Mutations in a minibinder designed against Drosophila ryncolin-1-like

The target was ryncolin-1-like from Drosophila, with the sequence: MDGSVDFYLFWDDFKKGFGNLDGEFFIGLDKLHFMTRDGDNELIIAMEDFEGNRRNAYYDRFSIGSEEEAYKLRTLGEYYGDAGDSLVRHLGEKFSTRDRNNAQWDGGNCAKERQGAWWYFNYCHDSNLMGRYNDNTRGKGINWYEFTGYETTLKRVEMKIRWKRVSRIVIHS

The starting binder had the sequence: NVANITDEDLAKAKQIFDNFVAQGLYDEDDEHEPGRPILLYRSDSKLSPSTRKFQKLILKFLDSL

Co-folded model of the target and the binder:
Amino acid sequence: MDGSVDFYLFWDDFKKGFGNLDGEFFIGLDKLHFMTRDGDNELIIAMEDFEGNRRNAYYDRFSIGSEEEAYKLRTLGEYYGDAGDSLVRHLGEKFSTRDRNNAQWDGGNCAKERQGAWWYFNYCHDSNLMGRYNDNTRGKGINWYEFTGYETTLKRVEMKIRWKRVSRIVIHS
Amino acid sequence: NVANITDEDLAKAKQIFDNFVAQGLYDEDDEHEPGRPILLYRSDSKLSPSTRKFQKLILKFLDSL
């Protein structure tokens, strides 16, 4: 990652997706909802800090809601991995962007305050993976609290899903 | 249009993945876990060749809806 794509974007950008497969990229929340709508997939988050330490978080189920549900983080399954679970408190929260405040924080817009886009809860996050690249300002960086806290940004993040194979379903019926 | 998709469209997308693997186009031995659409928001462009091919294939399918 080199911070070549600005992730401090608007609701419509996150809805449609942005960036390039050859570089920094976000697939889009509508596509993410489609791919995860039945919840029968894993989520894999691979993380690296600026010291070269690598850690992963795995969830054995993952889904987000439609735009009508504000892309709510609808399903998280059992956590495993070595990064710690900095996503579980986001379960059930709505997605927020700089122009669309869906968080329950009375003090303002979490997306503006944390310079990102995420399923922010009240005051605001345990993770901020779409935050500012290479910014150690408390809570504004690419943060995963259980790995590097709020004051040390990550260098690299990958978020991936894995479907179950259709042929396995047939074999077990 | 992804916003109006059905469970049958998701099943078709999953079948596309299974066919890709069955044709030997995805190297399951290069990765510890089989096949993934990439939900990457930050990458250094170091996706495996088979993961890149599949991601292009599934994005093309989604654009056709």

All structures and effects on binding described here were computed by a predictive model, and none was measured in the laboratory.

The binder mutation K46→R left predicted binding essentially unchanged. This loop lysine had no consistent partner, whereas arginine lay against target R156, close to the positive charges of both that residue and target R54. Repulsion may have offset the added packing. The starting binder remained the template, the best design so far and the basis for the next mutant.

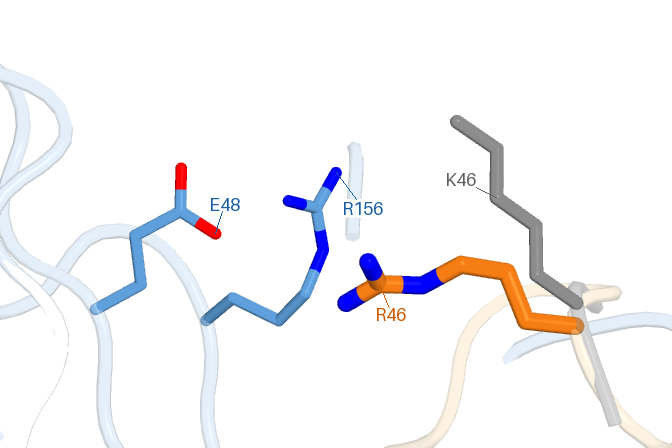
K46→R beside target E48 and R156, with the old side chain gray, the new one orange and target residues blue. Here and below, any dashes link polar atoms that lie close in one sampled model; the discussion ignores those that don't recur across predictions.

Combining E33→Q with I58→A made no appreciable difference to the modelled interface. The loop glutamine gained contact with target R162, while alanine in helix 2 lost a marginal contact with target W163. Neither mutation was kept.

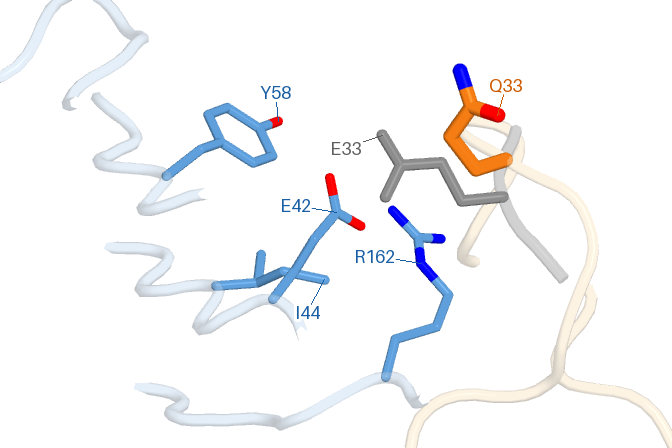
E33→Q with target I44, Y58 and R162.

I38→E was predicted to weaken binding and was discarded. The isoleucine, in the binder's strand, only grazed target M159 and K160. The mutant could not be placed reliably on the target, so its contacts offered no explanation.

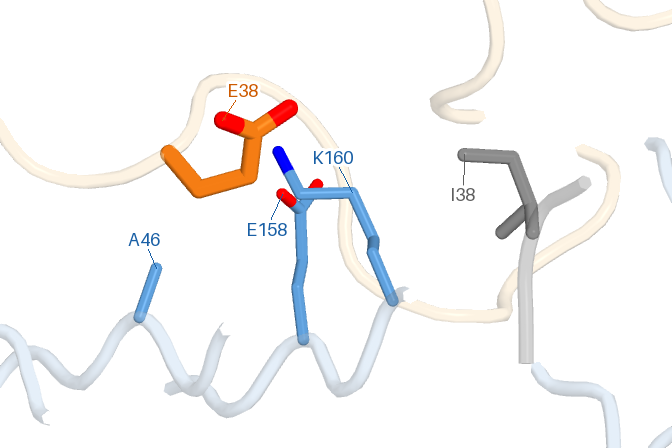
The I38→E mutant laid onto the template's pose, near target A46, E158 and K160.

With F61→Y, the modelled interface improved, and this mutant became the template. The helix 2 phenylalanine had only brushed target F34, and tyrosine made no persistent target contact, leaving the gain unexplained.

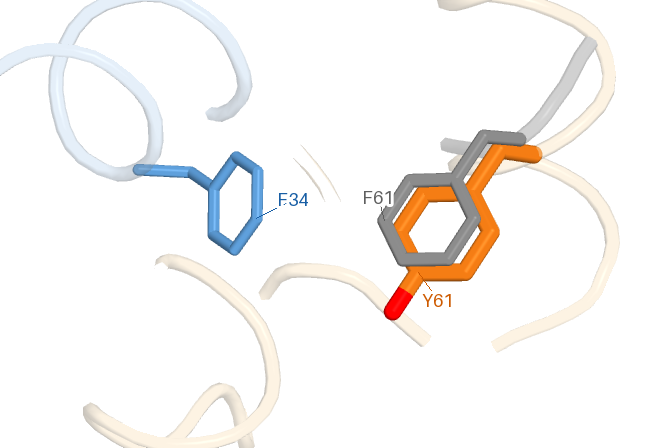
F61→Y near target F34.

The paired strand mutations P37→D and I38→Q were predicted to destabilize the complex. Aspartate retained the proline's contact with target K160 and formed salt bridges to target K160 and R162. Glutamine lay against target M35 and I161, as isoleucine did in this template, and added a backbone hydrogen bond to I161. A polar amide among these hydrophobic residues may have cost more than the new bonds returned, although the two mutations were not separated. Both were dropped.

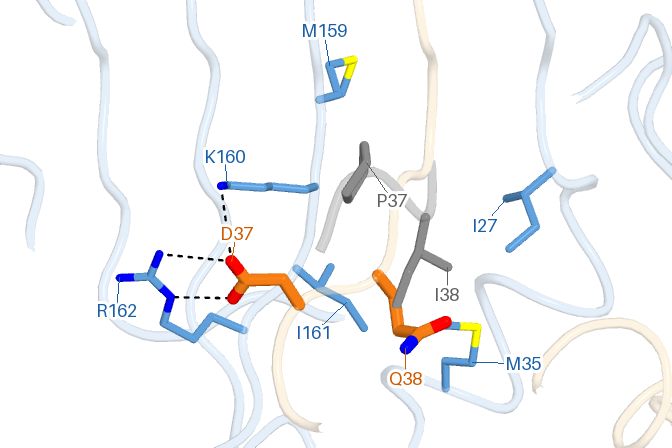
P37→D and I38→Q among target M35, K160, I161 and R162.

The modelled interface deteriorated with K14→Y and R36→Q, so the template stood. Tyrosine in helix 1 kept the contact with target W163 but replaced a salt bridge to target D38 with hydrogen bonds to target D38 and R168. The loop glutamine lost the arginine's contact with target R162, and binder L10 lost its packing against target M35, R37 and D38. A less well seated helix 1 was a plausible cause, but neither mutation could be blamed alone.

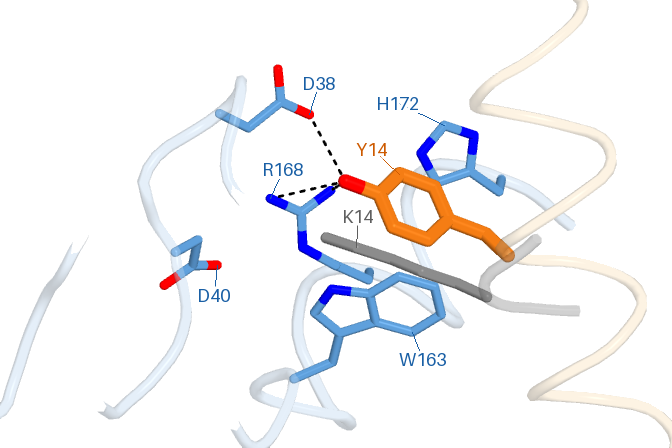
K14→Y with target D38, W163 and R168.

P37→I was predicted to strengthen binding and was carried forward. Proline had rested against target K160, whereas isoleucine reached target M35, I161 and W163 and formed a backbone hydrogen bond with I161. Proline lacks the amide hydrogen used in strand pairing, so isoleucine probably helped by supplying both a backbone able to pair and a side chain suited to this hydrophobic patch. Binder S43 and K56 also gained contacts with target E24 and L21, respectively.

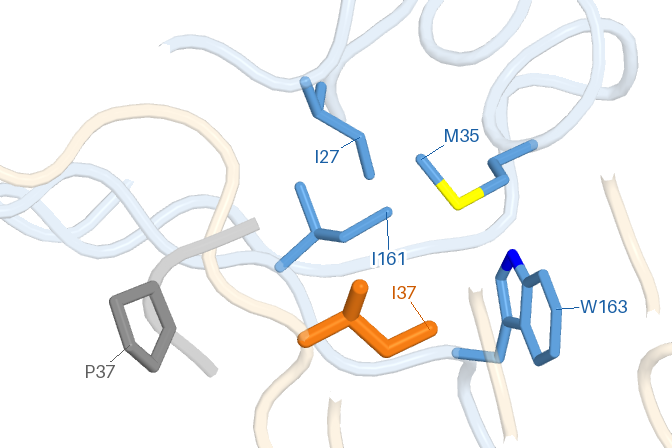
P37→I among target I27, M35, I161 and W163, with the previous binder laid onto the new pose.

On this template, I38→E had little predicted effect and was not retained. Binder I38 now lay against target F25. Glutamate preserved that contact and reached target K160, although it also approached the negative charge of target E158. The contrast with its earlier result suggested that the strand had settled differently, with binder I37 occupying the hydrophobic patch and its neighbor free to carry a charge.

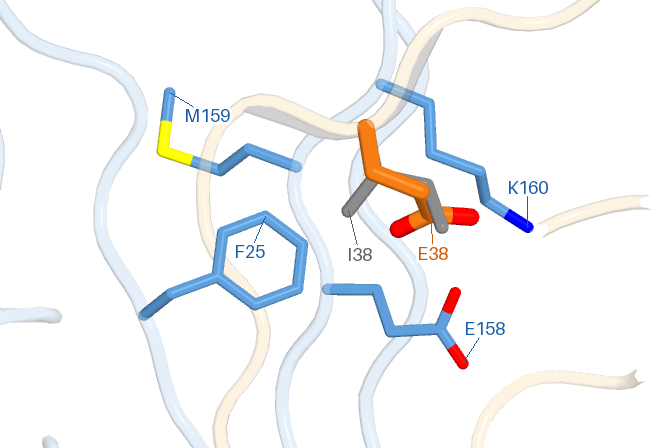
I38→E beside target F25, E158 and K160.

The charge reversal E33→R left the predicted stability of the complex about the same. Arginine still touched target R162, but a salt bridge gave way to neighboring positive charges. That loop salt bridge apparently contributed little, and the template was unchanged.

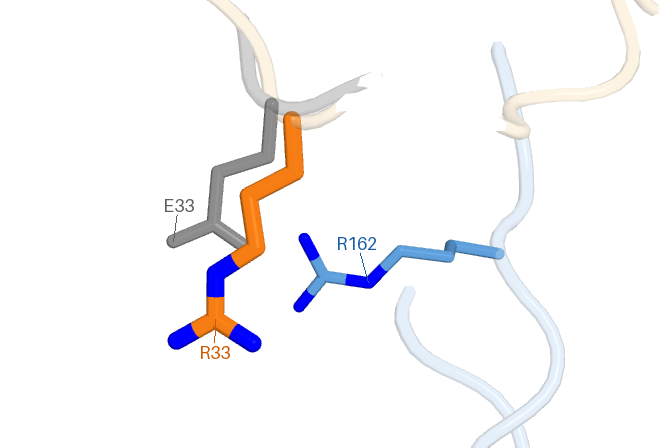
E33→R beside target R162.

K56→E was also neutral for predicted binding and was set aside. Both helix 2 side chains rested against target L21, a nonpolar contact that presumably depended little on the sign of their charge.

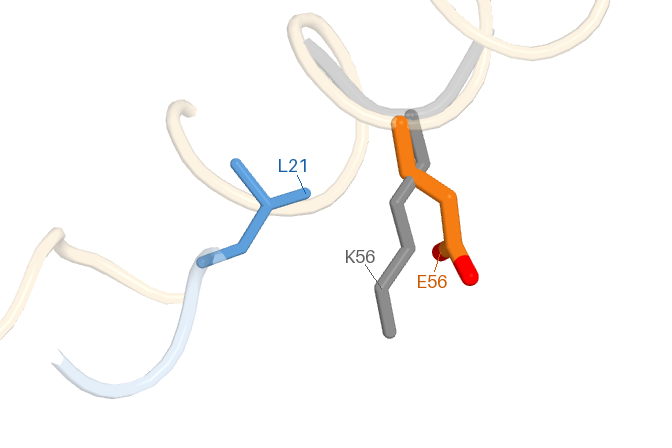
K56→E beside target L21.

Together, I37→P and R42→P were predicted to destabilize the complex severely, and the mutant was rejected. In the template, binder I37 and R42 paired with the backbones of target I161 and V157. The arginine also touched target F7 and I142 and hydrogen-bonded to the backbones of target L129 and G131. No reliable arrangement emerged for the mutant. The prolines probably disrupted strand pairing, although their separate shares were unknown.

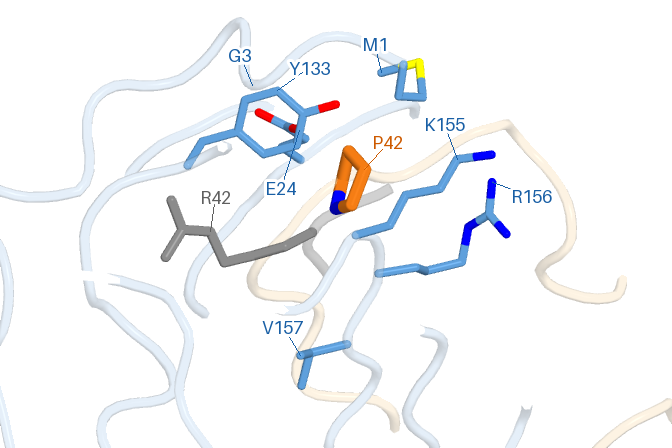
R42→P near target Y133, K155, R156 and V157.

The modelled interface held steady with L39→I, which was not adopted. Isoleucine preserved the strand's backbone hydrogen bonds to target I27 and M159 and its packing against target I27, L32, M159 and I161, losing only the contact with target K160. This hydrophobic site appeared to accept either shape.

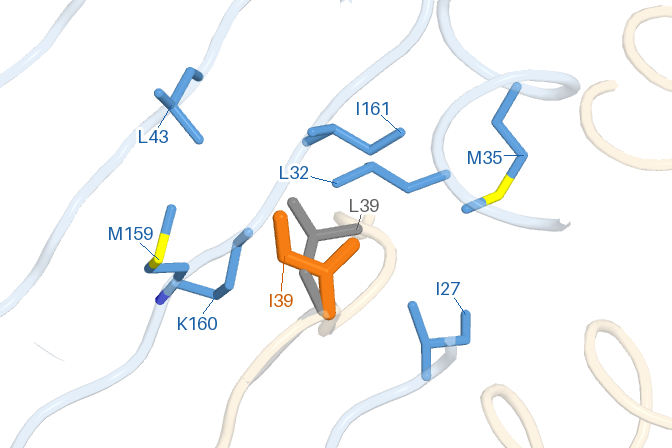
L39→I among target I27, L32, M159 and I161.

A mutant carrying P34→W and L47→M roughly matched the template in predicted binding and did not replace it. Tryptophan lay against target R162, which proline had scarcely reached, and methionine added target L21 to the leucine's contact with target F25. Extra packing from these loops seemed to offer little.

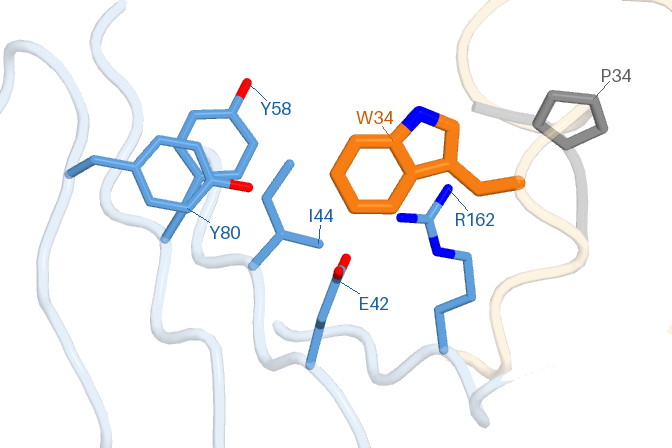
P34→W with target I44, Y58, Y80 and R162.

R36→N with L40→M produced no clear change in the modelled interface, and neither was kept. Asparagine removed a positive charge near target R162 and stayed against target K160, but gave up packing on target I44 and R162. Methionine retained the leucine's backbone pairing with target M159 and its contacts with target F7, F26, M130 and M159, while adding target L129 and V157.

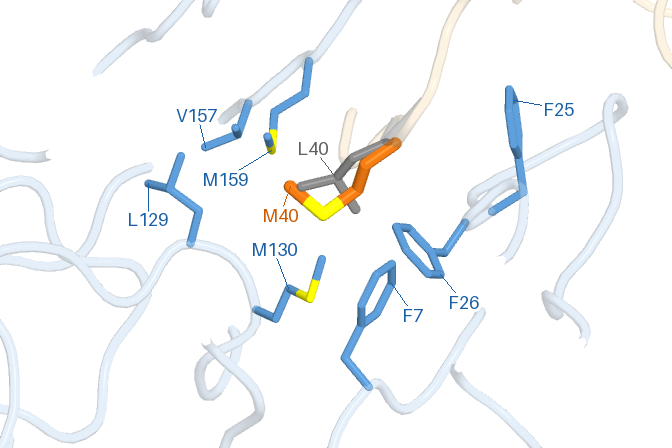
L40→M among target F7, F26, L129, M130, V157 and M159.

The combination of R36→E and K56→E was predicted to stabilize the complex and became the template. At binder position 36, glutamate kept the packing against target I44 and K160 and replaced a like-charge encounter with salt bridges to target K160 and R162. Binder E56 only skimmed target L21. Because K56→E alone had been neutral, the gain probably came from matching position 36 to this positively charged patch.

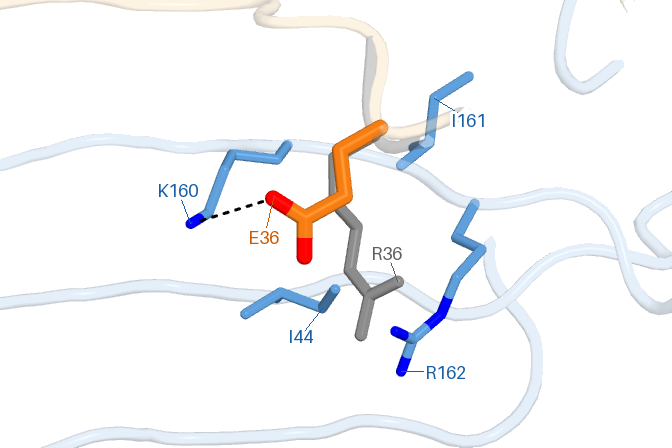
R36→E with target I44, K160 and R162.

Predicted binding was largely unaffected by E36→D with L62→M, and the template was retained. The shorter aspartate lost contact with target I44 but maintained both salt bridges, suggesting that charge mattered more than length there. Methionine in helix 2 covered target K31, F34 and M35, as leucine had.

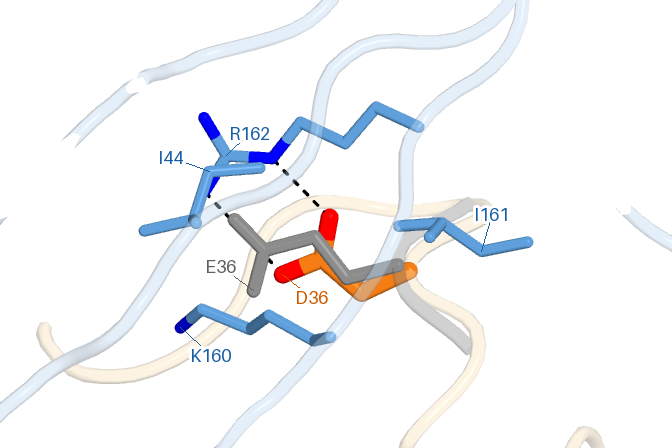
E36→D with target I44, K160 and R162.

The modelled interface improved with I5→G and S45→K, and both loop mutations were kept. Glycine preserved a backbone hydrogen bond to target R37 but lost the isoleucine's packing on target F34. Lysine made fuller contact with target R156 than serine had, despite the positive charges of target R54 and R156. In helix 1, binder A13 moved from target F34 to W163, and binder D18 gained contacts with target R165 and S167. The local contacts did not readily explain the gain. A shift of the helix may have contributed, but neither mutation was tested alone.

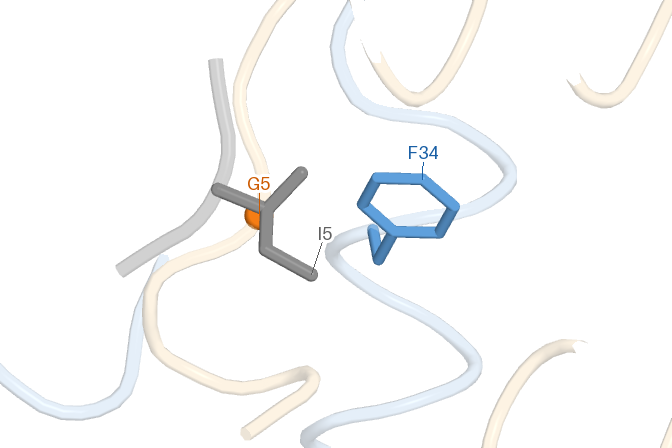
I5→G near target F34.

The best design overall carried I5→G, R36→E, P37→I, S45→K, K56→E and F61→Y, and its confidently modelled interface was far better than that of the starting binder. Its sequence was: NVANGTDEDLAKAKQIFDNFVAQGLYDEDDEHEPGEIILLYRSDKKLSPSTRKFQELILKYLDSL

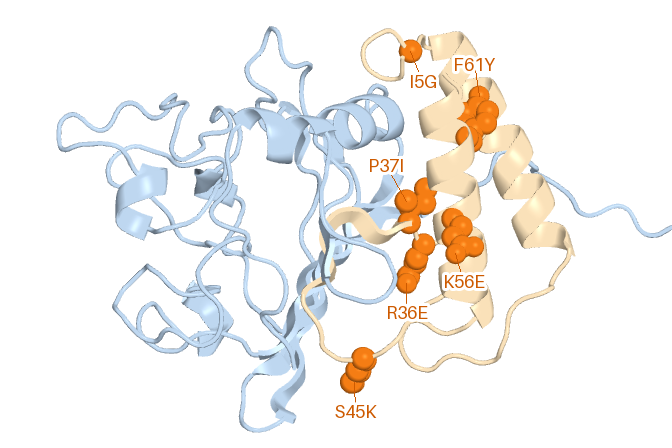
The whole final complex, with the target pale blue, the binder pale orange and side chains differing from the start as orange spheres.

Overall, the predictions favored a binder strand spanning positions 37 to 42 and paired with the target backbone at F25, I27, V157, M159 and I161. Hydrophobic side chains suited binder positions 37, 39 and 40: isoleucine against target M35, I161 and W163, leucine or isoleucine against target I27 and L32, and leucine or methionine against target F7, F26 and M130. Binder Y41 and R42 continued the pairing, and an acidic residue was preferred at binder position 36, beside target K160 and R162.

In the helices, the favored design placed nonpolar binder residues L10, A13, F17, L59 and L62 over target L21, F34, M35 and W163, with salt bridges from binder D7 and K14 to target R37 and D38, although most of these positions were never varied. Extra loop contacts at binder positions 33, 34, 46 and 47 brought no predicted benefit. The predictions argued most clearly against proline in the pairing strand and, more tentatively, against polar side chains facing target M35 and I161 or the loss of the binder's K14 salt bridge.